# An antibody Fv against a bacterial cytochrome c, mutant by mutant

The target, a bacterial cytochrome c: MDRGVIIYEDFCMNCHLVDGEGVENVIPPLALSDFLMKNREESLKVVKFGQSGKIVVNGKTYNGTMTAMGLTGQEIADVMNYITNSFGNSNAIKFTEQEVLKIEK

The starting antibody Fv: VH: EVQLVQSGAEVKKPGSSVKVSCKASGGTFSFSAISWVRQAPGQGLEWMGGIFPIADLTNYAQKFQGRVTITADESTSTAYMELSSLRSEDTAVYYCARKPSGRSPRPGISWGQGTLVTVSS VL: NFMLTQPHSVSESPGKTVTISCTRSSGKLKGNMLYWYQQRPGSAPTTVIYRVNPPPSGVPDRFSGSIDSSSNSASLTISGLKTEDEADYYCQSHGKYPINLVFGGGTKLTVL

Co-folded model of the target and the binder:
Amino acid sequence: MDRGVIIYEDFCMNCHLVDGEGVENVIPPLALSDFLMKNREESLKVVKFGQSGKIVVNGKTYNGTMTAMGLTGQEIADVMNYITNSFGNSNAIKFTEQEVLKIEK
Amino acid sequence: EVQLVQSGAEVKKPGSSVKVSCKASGGTFSFSAISWVRQAPGQGLEWMGGIFPIADLTNYAQKFQGRVTITADESTSTAYMELSSLRSEDTAVYYCARKPSGRSPRPGISWGQGTLVTVSS
Amino acid sequence: NFMLTQPHSVSESPGKTVTISCTRSSGKLKGNMLYWYQQRPGSAPTTVIYRVNPPPSGVPDRFSGSIDSSSNSASLTISGLKTEDEADYYCQSHGKYPINLVFGGGTKLTVL
Repeated sequence: MDRGVIIYEDFCMNCHLVDGEGVENVIPPLALSDFLMKNREESLKVVKFGQSGKIVVNGKTYNGTMTAMGLTGQEIADVMNYITNSFGNSNAIKFTEQEVLKIEK
Repeated sequence: EVQLVQSGAEVKKPGSSVKVSCKASGGTFSFSAISWVRQAPGQGLEWMGGIFPIADLTNYAQKFQGRVTITADESTSTAYMELSSLRSEDTAVYYCARKPSGRSPRPGISWGQGTLVTVSS
Repeated sequence: NFMLTQPHSVSESPGKTVTISCTRSSGKLKGNMLYWYQQRPGSAPTTVIYRVNPPPSGVPDRFSGSIDSSSNSASLTISGLKTEDEADYYCQSHGKYPINLVFGGGTKLTVL
């Protein structure tokens, strides 16, 4: 059983949708996301601490709020491994709980 | 634990409208995907539409487009489904269903108890 | 835009095993987005399988789900059939949005 899939369904899917496509102009995509795949540390900060204000994803600007979901370090690693290897994304460098725990605001 | 409590049974005349409420407790309402599903006597489950408040997203089944309106009041954690131009074939039990987001002992779809709407002349 | 097709009815004797199929008409069936509900007369549906994984707490281990990619179908398997398993069973998946619930037509299980 893939632990990351369970975390995604329970915490992320209502907003980012089944295939990670997001909602046009409201919720950025995870599928083929330049932000997600090119900004490893910043992506971890978004999931760990939440995000508000402007970000640019695939050339489009999003200015919403994503609240911190209260995930553990292991749960963040698990879901990051899932989303960075799903929805057309490919990531060879696994996220670990230790990496997540080192992330500071 | 999420509980969904729906308004009581209604008897309606053809051509009128009905508005069914679904009050949610537990969890954060804005992060919930709320769907409406009906079941005519002896028939299967039929999705009518749903609302996802935080994304300002409402979507309806093609069959009901133009007759159904689904809304939510975040301050009372209540979703509403209104069906207009009622016909006898709209006689059914109407369910709300919720997919919460976030930490839950068993996050799956929760169902309201159902609301019987009878359309008769 | 897809449909889920189930047999109208299945029957089997107590103690035996029954399998209820659910076939998706277009697009690939995703096991992690497939649910099974049990509905007894006069009651709201209840979840018996969410995902392909072991059943949720409170659901007997004799209920299991599986996916067959070659036929683009899912199956609910109930072993050690009991008379209380007699009910209608629905498969369900999501469309584009989590609020889009796509149901199969339902299968009446009779335990003879």

The starting Fv sat against a largely helical stretch of the target, from V5 to C15, where acidic E9 and D10 lay beside hydrophobic F11 and M13 and polar N14. It also reached a loop carrying L17, V18 and D19, and a patch around G70 and E75.

Binder residues are marked HC (heavy chain) or LC (light chain), and unmarked residues belong to the target. Numbering runs sequentially along each chain and follows no antibody scheme. Each mutant was made from, and compared with, the best design so far, called the parent. All structures and binding outcomes here were predicted, not measured.

## LC H94Y

In silico, LC H94Y raised affinity for the target, and the mutant became the parent. The histidine, in CDR-L3, had only grazed M13 and V18, whereas tyrosine packed against M13. Elsewhere, LC Y35 gained a hydrogen bond to E9, and HC S101 lost one to the D10 backbone. The larger ring probably covered the hydrophobic methionine better.

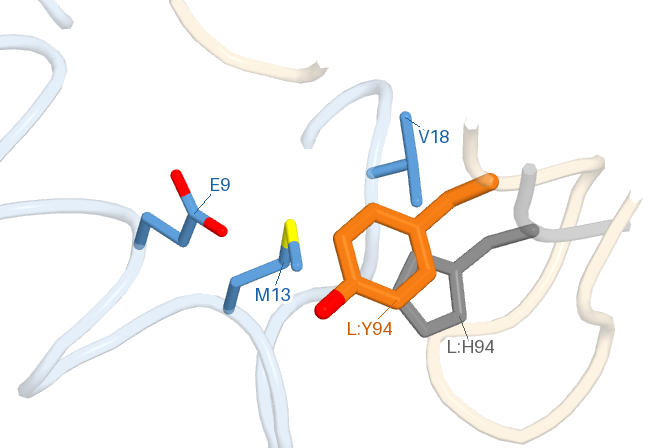
LC H94Y, with the old side chain in gray, the new one in orange, and target E9, M13 and V18 in blue. The close-ups each come from a single predicted structure, whose polar contacts are dashed; the text goes by what most predictions agree on, which may be fewer bonds.

## LC P98D

The bottom line on LC P98D was poorer predicted binding, so the parent stayed. This CDR-L3 proline had rested against M13, N14 and L17. Aspartate exchanged that packing for a hydrogen bond to the N14 backbone, probably too little return for placing a charge against a partly hydrophobic surface.

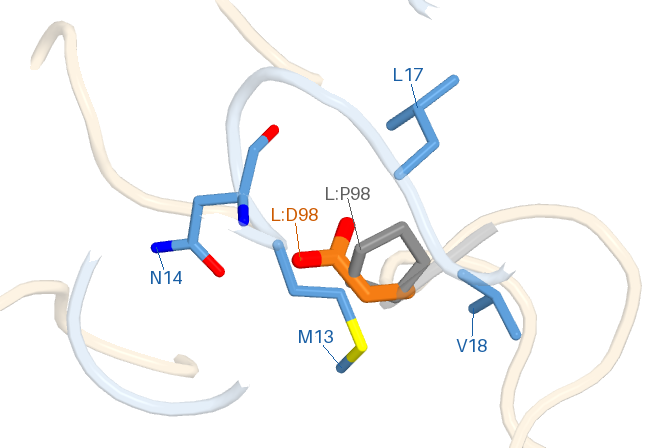
LC P98D beside target M13, N14, L17 and V18.

## HC K99R

The sequence containing HC K99R was predicted to bind more loosely and was dropped. Like lysine, arginine at this CDR-H3 position touched M13 and hydrogen-bonded to N14 and the E9 backbone. HC S101 regained its bond to the D10 backbone, while LC Y50 lost a hydrogen bond to D10. These contacts did not clearly explain the decline.

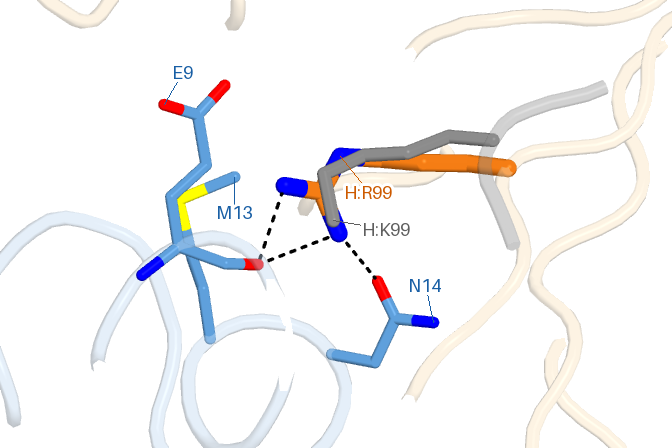
HC K99R beside target E9, M13 and N14.

## HC A55V

Consider HC A55V: relative to the parent, computed affinity was about the same, and the change was not kept. The CDR-H2 alanine had brushed V23 and I27, and valine settled against V26 and I27. A larger aliphatic group was a reasonable match for this hydrophobic loop, but the added contact brought no evident benefit.

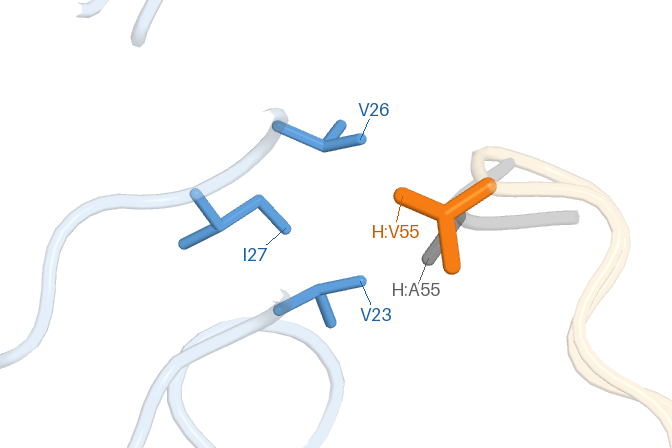
HC A55V beside target V23, V26 and I27.

## LC P98Y

In silico, LC P98Y lowered affinity, so proline stayed. Tyrosine kept contact with M13 and N14 but not L17. Although LC N32 gained a hydrogen bond to E9, HC K99 lost its M13 packing and its side-chain bond to N14, and HC S101 no longer packed against N14. Both replacements for proline gave up L17, suggesting that its compact ring fitted this spot particularly well.

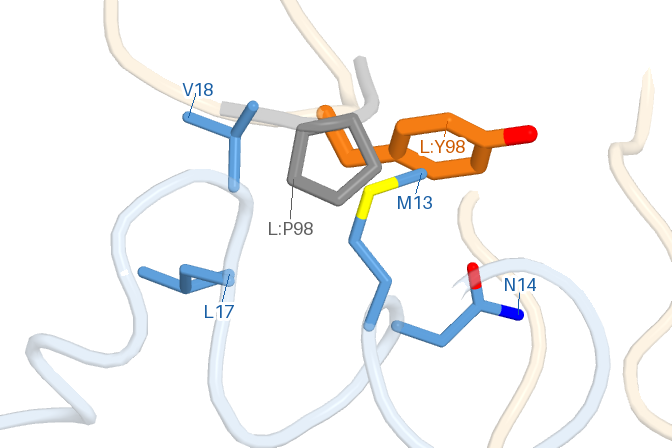
LC P98Y beside target M13, N14, L17 and V18.

## LC M33L

For LC M33L, the bottom line was improved predicted binding, and the change was carried forward. In the parent, this CDR-L1 methionine lay against M13 and V18, while leucine lay against E9 and M13. The gain came despite loss of the hydrogen bond from LC Y50 to D10. Shorter and less flexible, leucine may have fitted the helix face more readily.

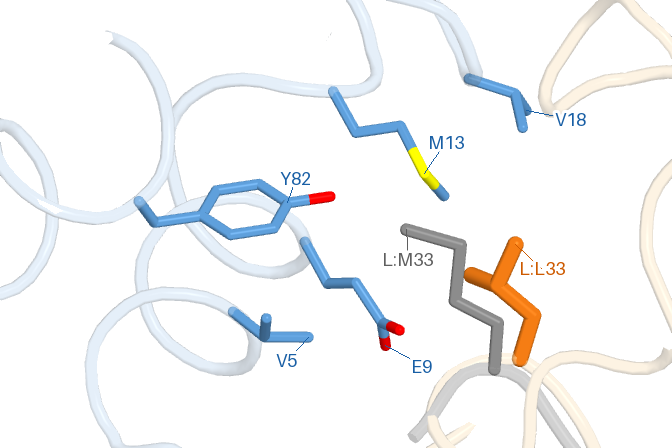
LC M33L among target V5, E9, M13, V18 and Y82.

## LC N100D

The mutant carrying LC N100D was expected to bind more loosely and was set aside. Neither residue at this CDR-L3 position touched the target consistently, but LC P98 lost its packing against L17. The new charge may have shifted the loop, or been unwelcome near an acidic target surface.

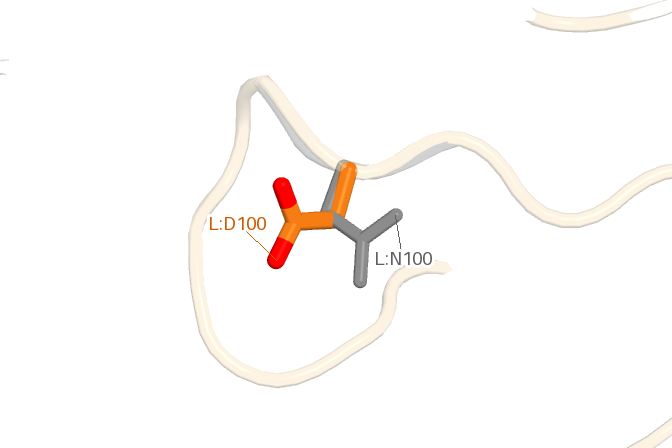
LC N100D, with no target residue near enough to be drawn.

## LC K96Y

Take LC K96Y: predicted affinity fell relative to the parent, so lysine stayed. The CDR-L3 lysine had formed a salt bridge with E21. Tyrosine hydrogen-bonded to E21 and packed against both it and L17, but these neutral contacts apparently could not replace the pairing of opposite charges.

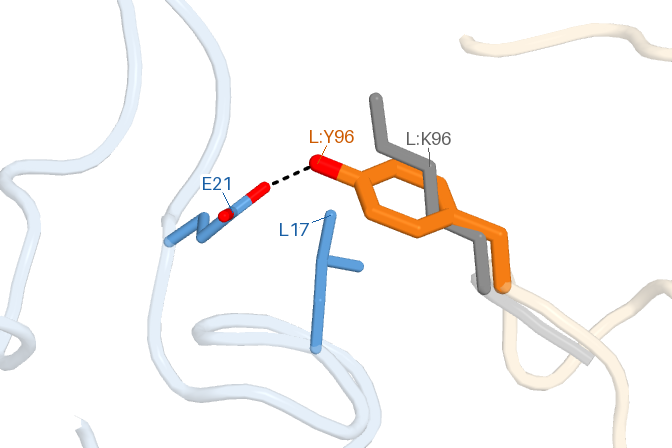
LC K96Y beside target L17 and E21.

## LC N32W

In silico, LC N32W left affinity essentially unaltered, and the parent was retained. The CDR-L1 asparagine had contacted M1, V5 and E9, with a hydrogen bond to E9. Tryptophan covered V5, E9 and M13 without that bond, and LC L33 lost contact with E9. The added hydrophobic surface may have roughly offset the losses.

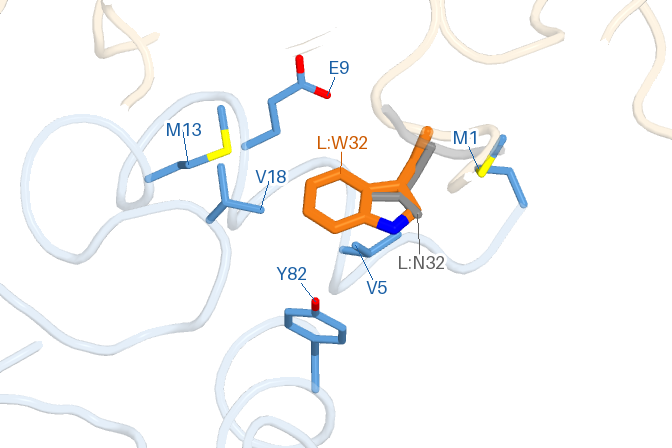
LC N32W among target M1, V5, E9 and M13.

## HC K99R on the parent carrying LC L33

The verdict on HC K99R in this background was again poorer predicted binding, and lysine stayed. Arginine reproduced the contacts with E9, M13 and N14, this time with nothing altered elsewhere, so the contacts offered no explanation. Its broad guanidinium group may simply have fitted less comfortably than the small amine of lysine.

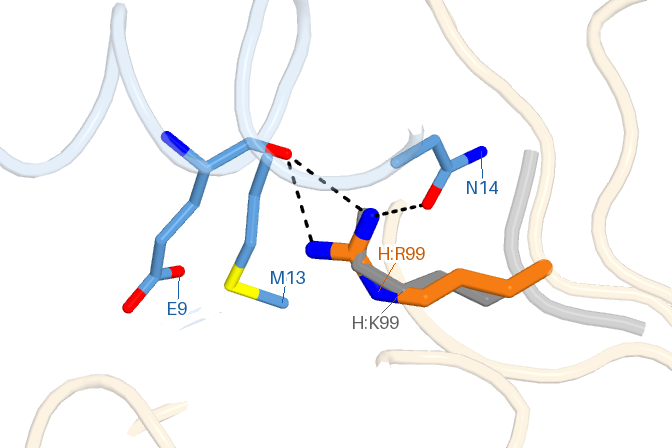
HC K99R with target E9, M13 and N14.

## LC L33Y

The sequence containing LC L33Y was modelled as binding more loosely and was not kept. Tyrosine retained leucine's contacts with E9 and M13, added V5 and V18, and hydrogen-bonded to target Y82. LC Y94 also gained packing against V18. Contacts alone would have suggested an improvement, so the ring may have carried a cost in crowding.

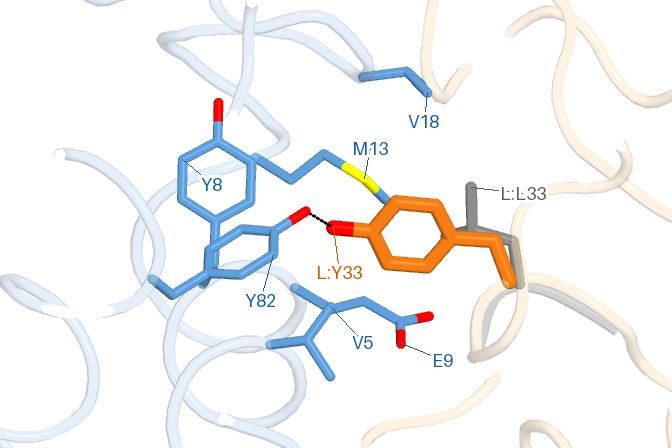
LC L33Y among target V5, Y8, E9, M13, V18 and Y82.

## LC R51L

Consider LC R51L: computed affinity fell far below the parent's, and the change was rejected. The CDR-L2 arginine had leaned on I6 and formed salt bridges with E9 and D10. Leucine made no lasting contact with the target. Depriving these neighbouring carboxylates of a positive partner most likely accounted for the large loss.

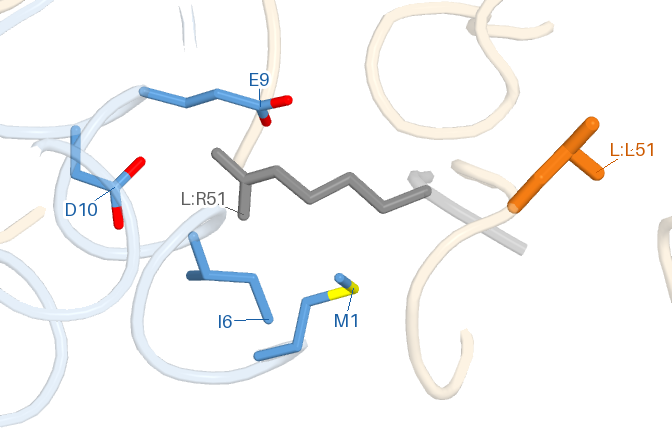
LC R51L beside target M1, I6, E9 and D10.

## HC F31I+F52L

In silico, HC F31I+F52L raised affinity, and the double mutant became the parent. In CDR-H1, HC I31 kept the backbone hydrogen bond to N14 and added packing against C15. In CDR-H2, HC L52 still touched N14 but gave up C15. Smaller aliphatic side chains may have sat more easily here than aromatic rings, although neither change was tested alone and the credit belonged to the pair.

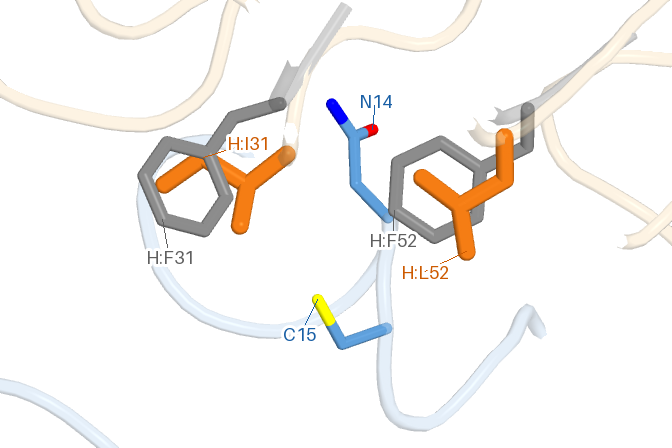
HC F31I+F52L beside target N14 and C15.

## LC L33F

The bottom line on LC L33F was weaker predicted binding, so leucine stayed. Like tyrosine, phenylalanine reached V5 and V18 as well as E9 and M13. Its neighbour LC N32, however, lost its packing against M1 and E9 and its hydrogen bond to E9. With both aromatic residues faring worse than leucine, excess bulk seemed the likely cause.

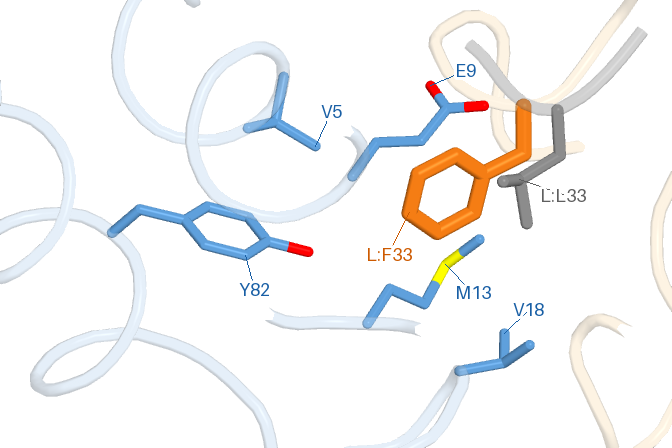
LC L33F among target V5, E9, M13, V18 and Y82.

## HC G102N + LC L33N

The sequence containing HC G102N + LC L33N was predicted to bind about as tightly as the parent, which was retained. In CDR-H3, the backbone hydrogen bond from glycine to the D10 backbone gave way to glancing contact with D10 and F11. LC N33 lost leucine's packing against E9 and M13 and found no stable replacement. HC K99 lost contact with M13 and HC P100 lost its backbone bond to N14, while HC I31 gained packing against M69. The contacts did not explain why these losses were tolerated, and the effects of the two changes could not be separated.

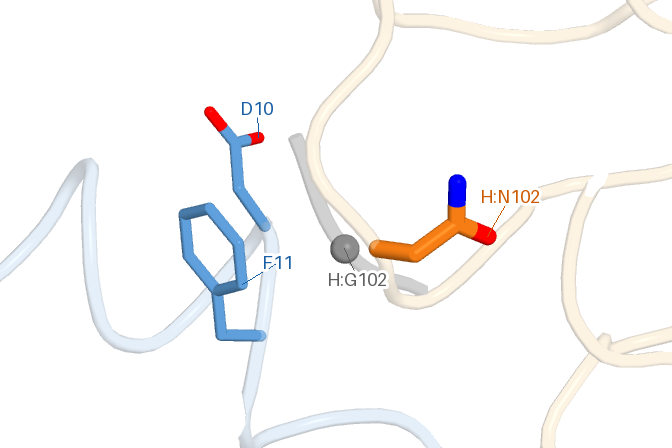
HC G102N beside target D10 and F11.

## LC G95D

Take LC G95D: predicted affinity rose relative to the parent, and the change was kept. The CDR-L3 glycine had only skimmed V18, and aspartate had no persistent target contact of its own. Next door, however, the LC K96 backbone gained a hydrogen bond to the V18 backbone. Replacing flexible glycine may have favored a loop shape that allowed this bond.

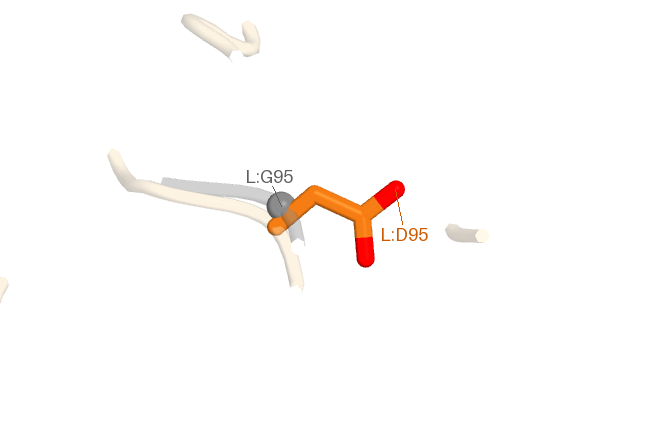
LC G95D, with no target residue near enough to be drawn.

## The best design

The best design combined HC F31I+F52L with LC M33L+H94Y+G95D. It was predicted to bind far better than the starting Fv, and its interface was modelled with confidence.

Its sequence: VH: EVQLVQSGAEVKKPGSSVKVSCKASGGTFSISAISWVRQAPGQGLEWMGGILPIADLTNYAQKFQGRVTITADESTSTAYMELSSLRSEDTAVYYCARKPSGRSPRPGISWGQGTLVTVSS VL: NFMLTQPHSVSESPGKTVTISCTRSSGKLKGNLLYWYQQRPGSAPTTVIYRVNPPPSGVPDRFSGSIDSSSNSASLTISGLKTEDEADYYCQSYDKYPINLVFGGGTKLTVL

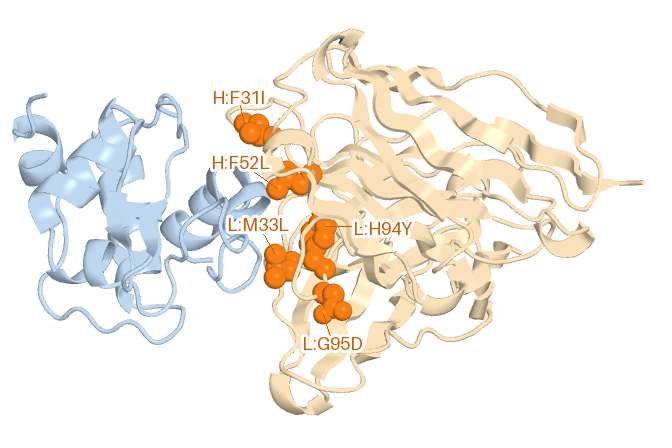
The final complex, with the target in pale blue, the binder in pale orange, and side chains that differ from the start as orange spheres.

## What this target wants from a binder

The predictions favored positive side chains opposite the target's acidic residues, above all LC R51 against E9 and D10, and also LC K96 against E21. LC K30 and HC R103 formed salt bridges with D19 and E75, respectively, though neither was varied. HC K99 to HC G102 supplied hydrogen bonds along the target's E9 to N14 stretch, with lysine preferred to arginine at HC 99.

Around M13, N14, C15 and L17, the predictions favored well-fitted, largely nonpolar side chains: tyrosine at LC 94, proline at LC 98, leucine at LC 33, and the pair HC I31 and HC L52. Aspartate was preferred to glycine at LC 95, perhaps through loop shape.

The changes to avoid were removal of the positive charge at LC 51 or LC 96, aromatic rings at LC 33, aspartate or tyrosine at LC 98, and aspartate at LC 100. Extra bulk at HC 55 or LC 32 brought no predicted gain, suggesting that charge pairing and fit mattered more than added contact.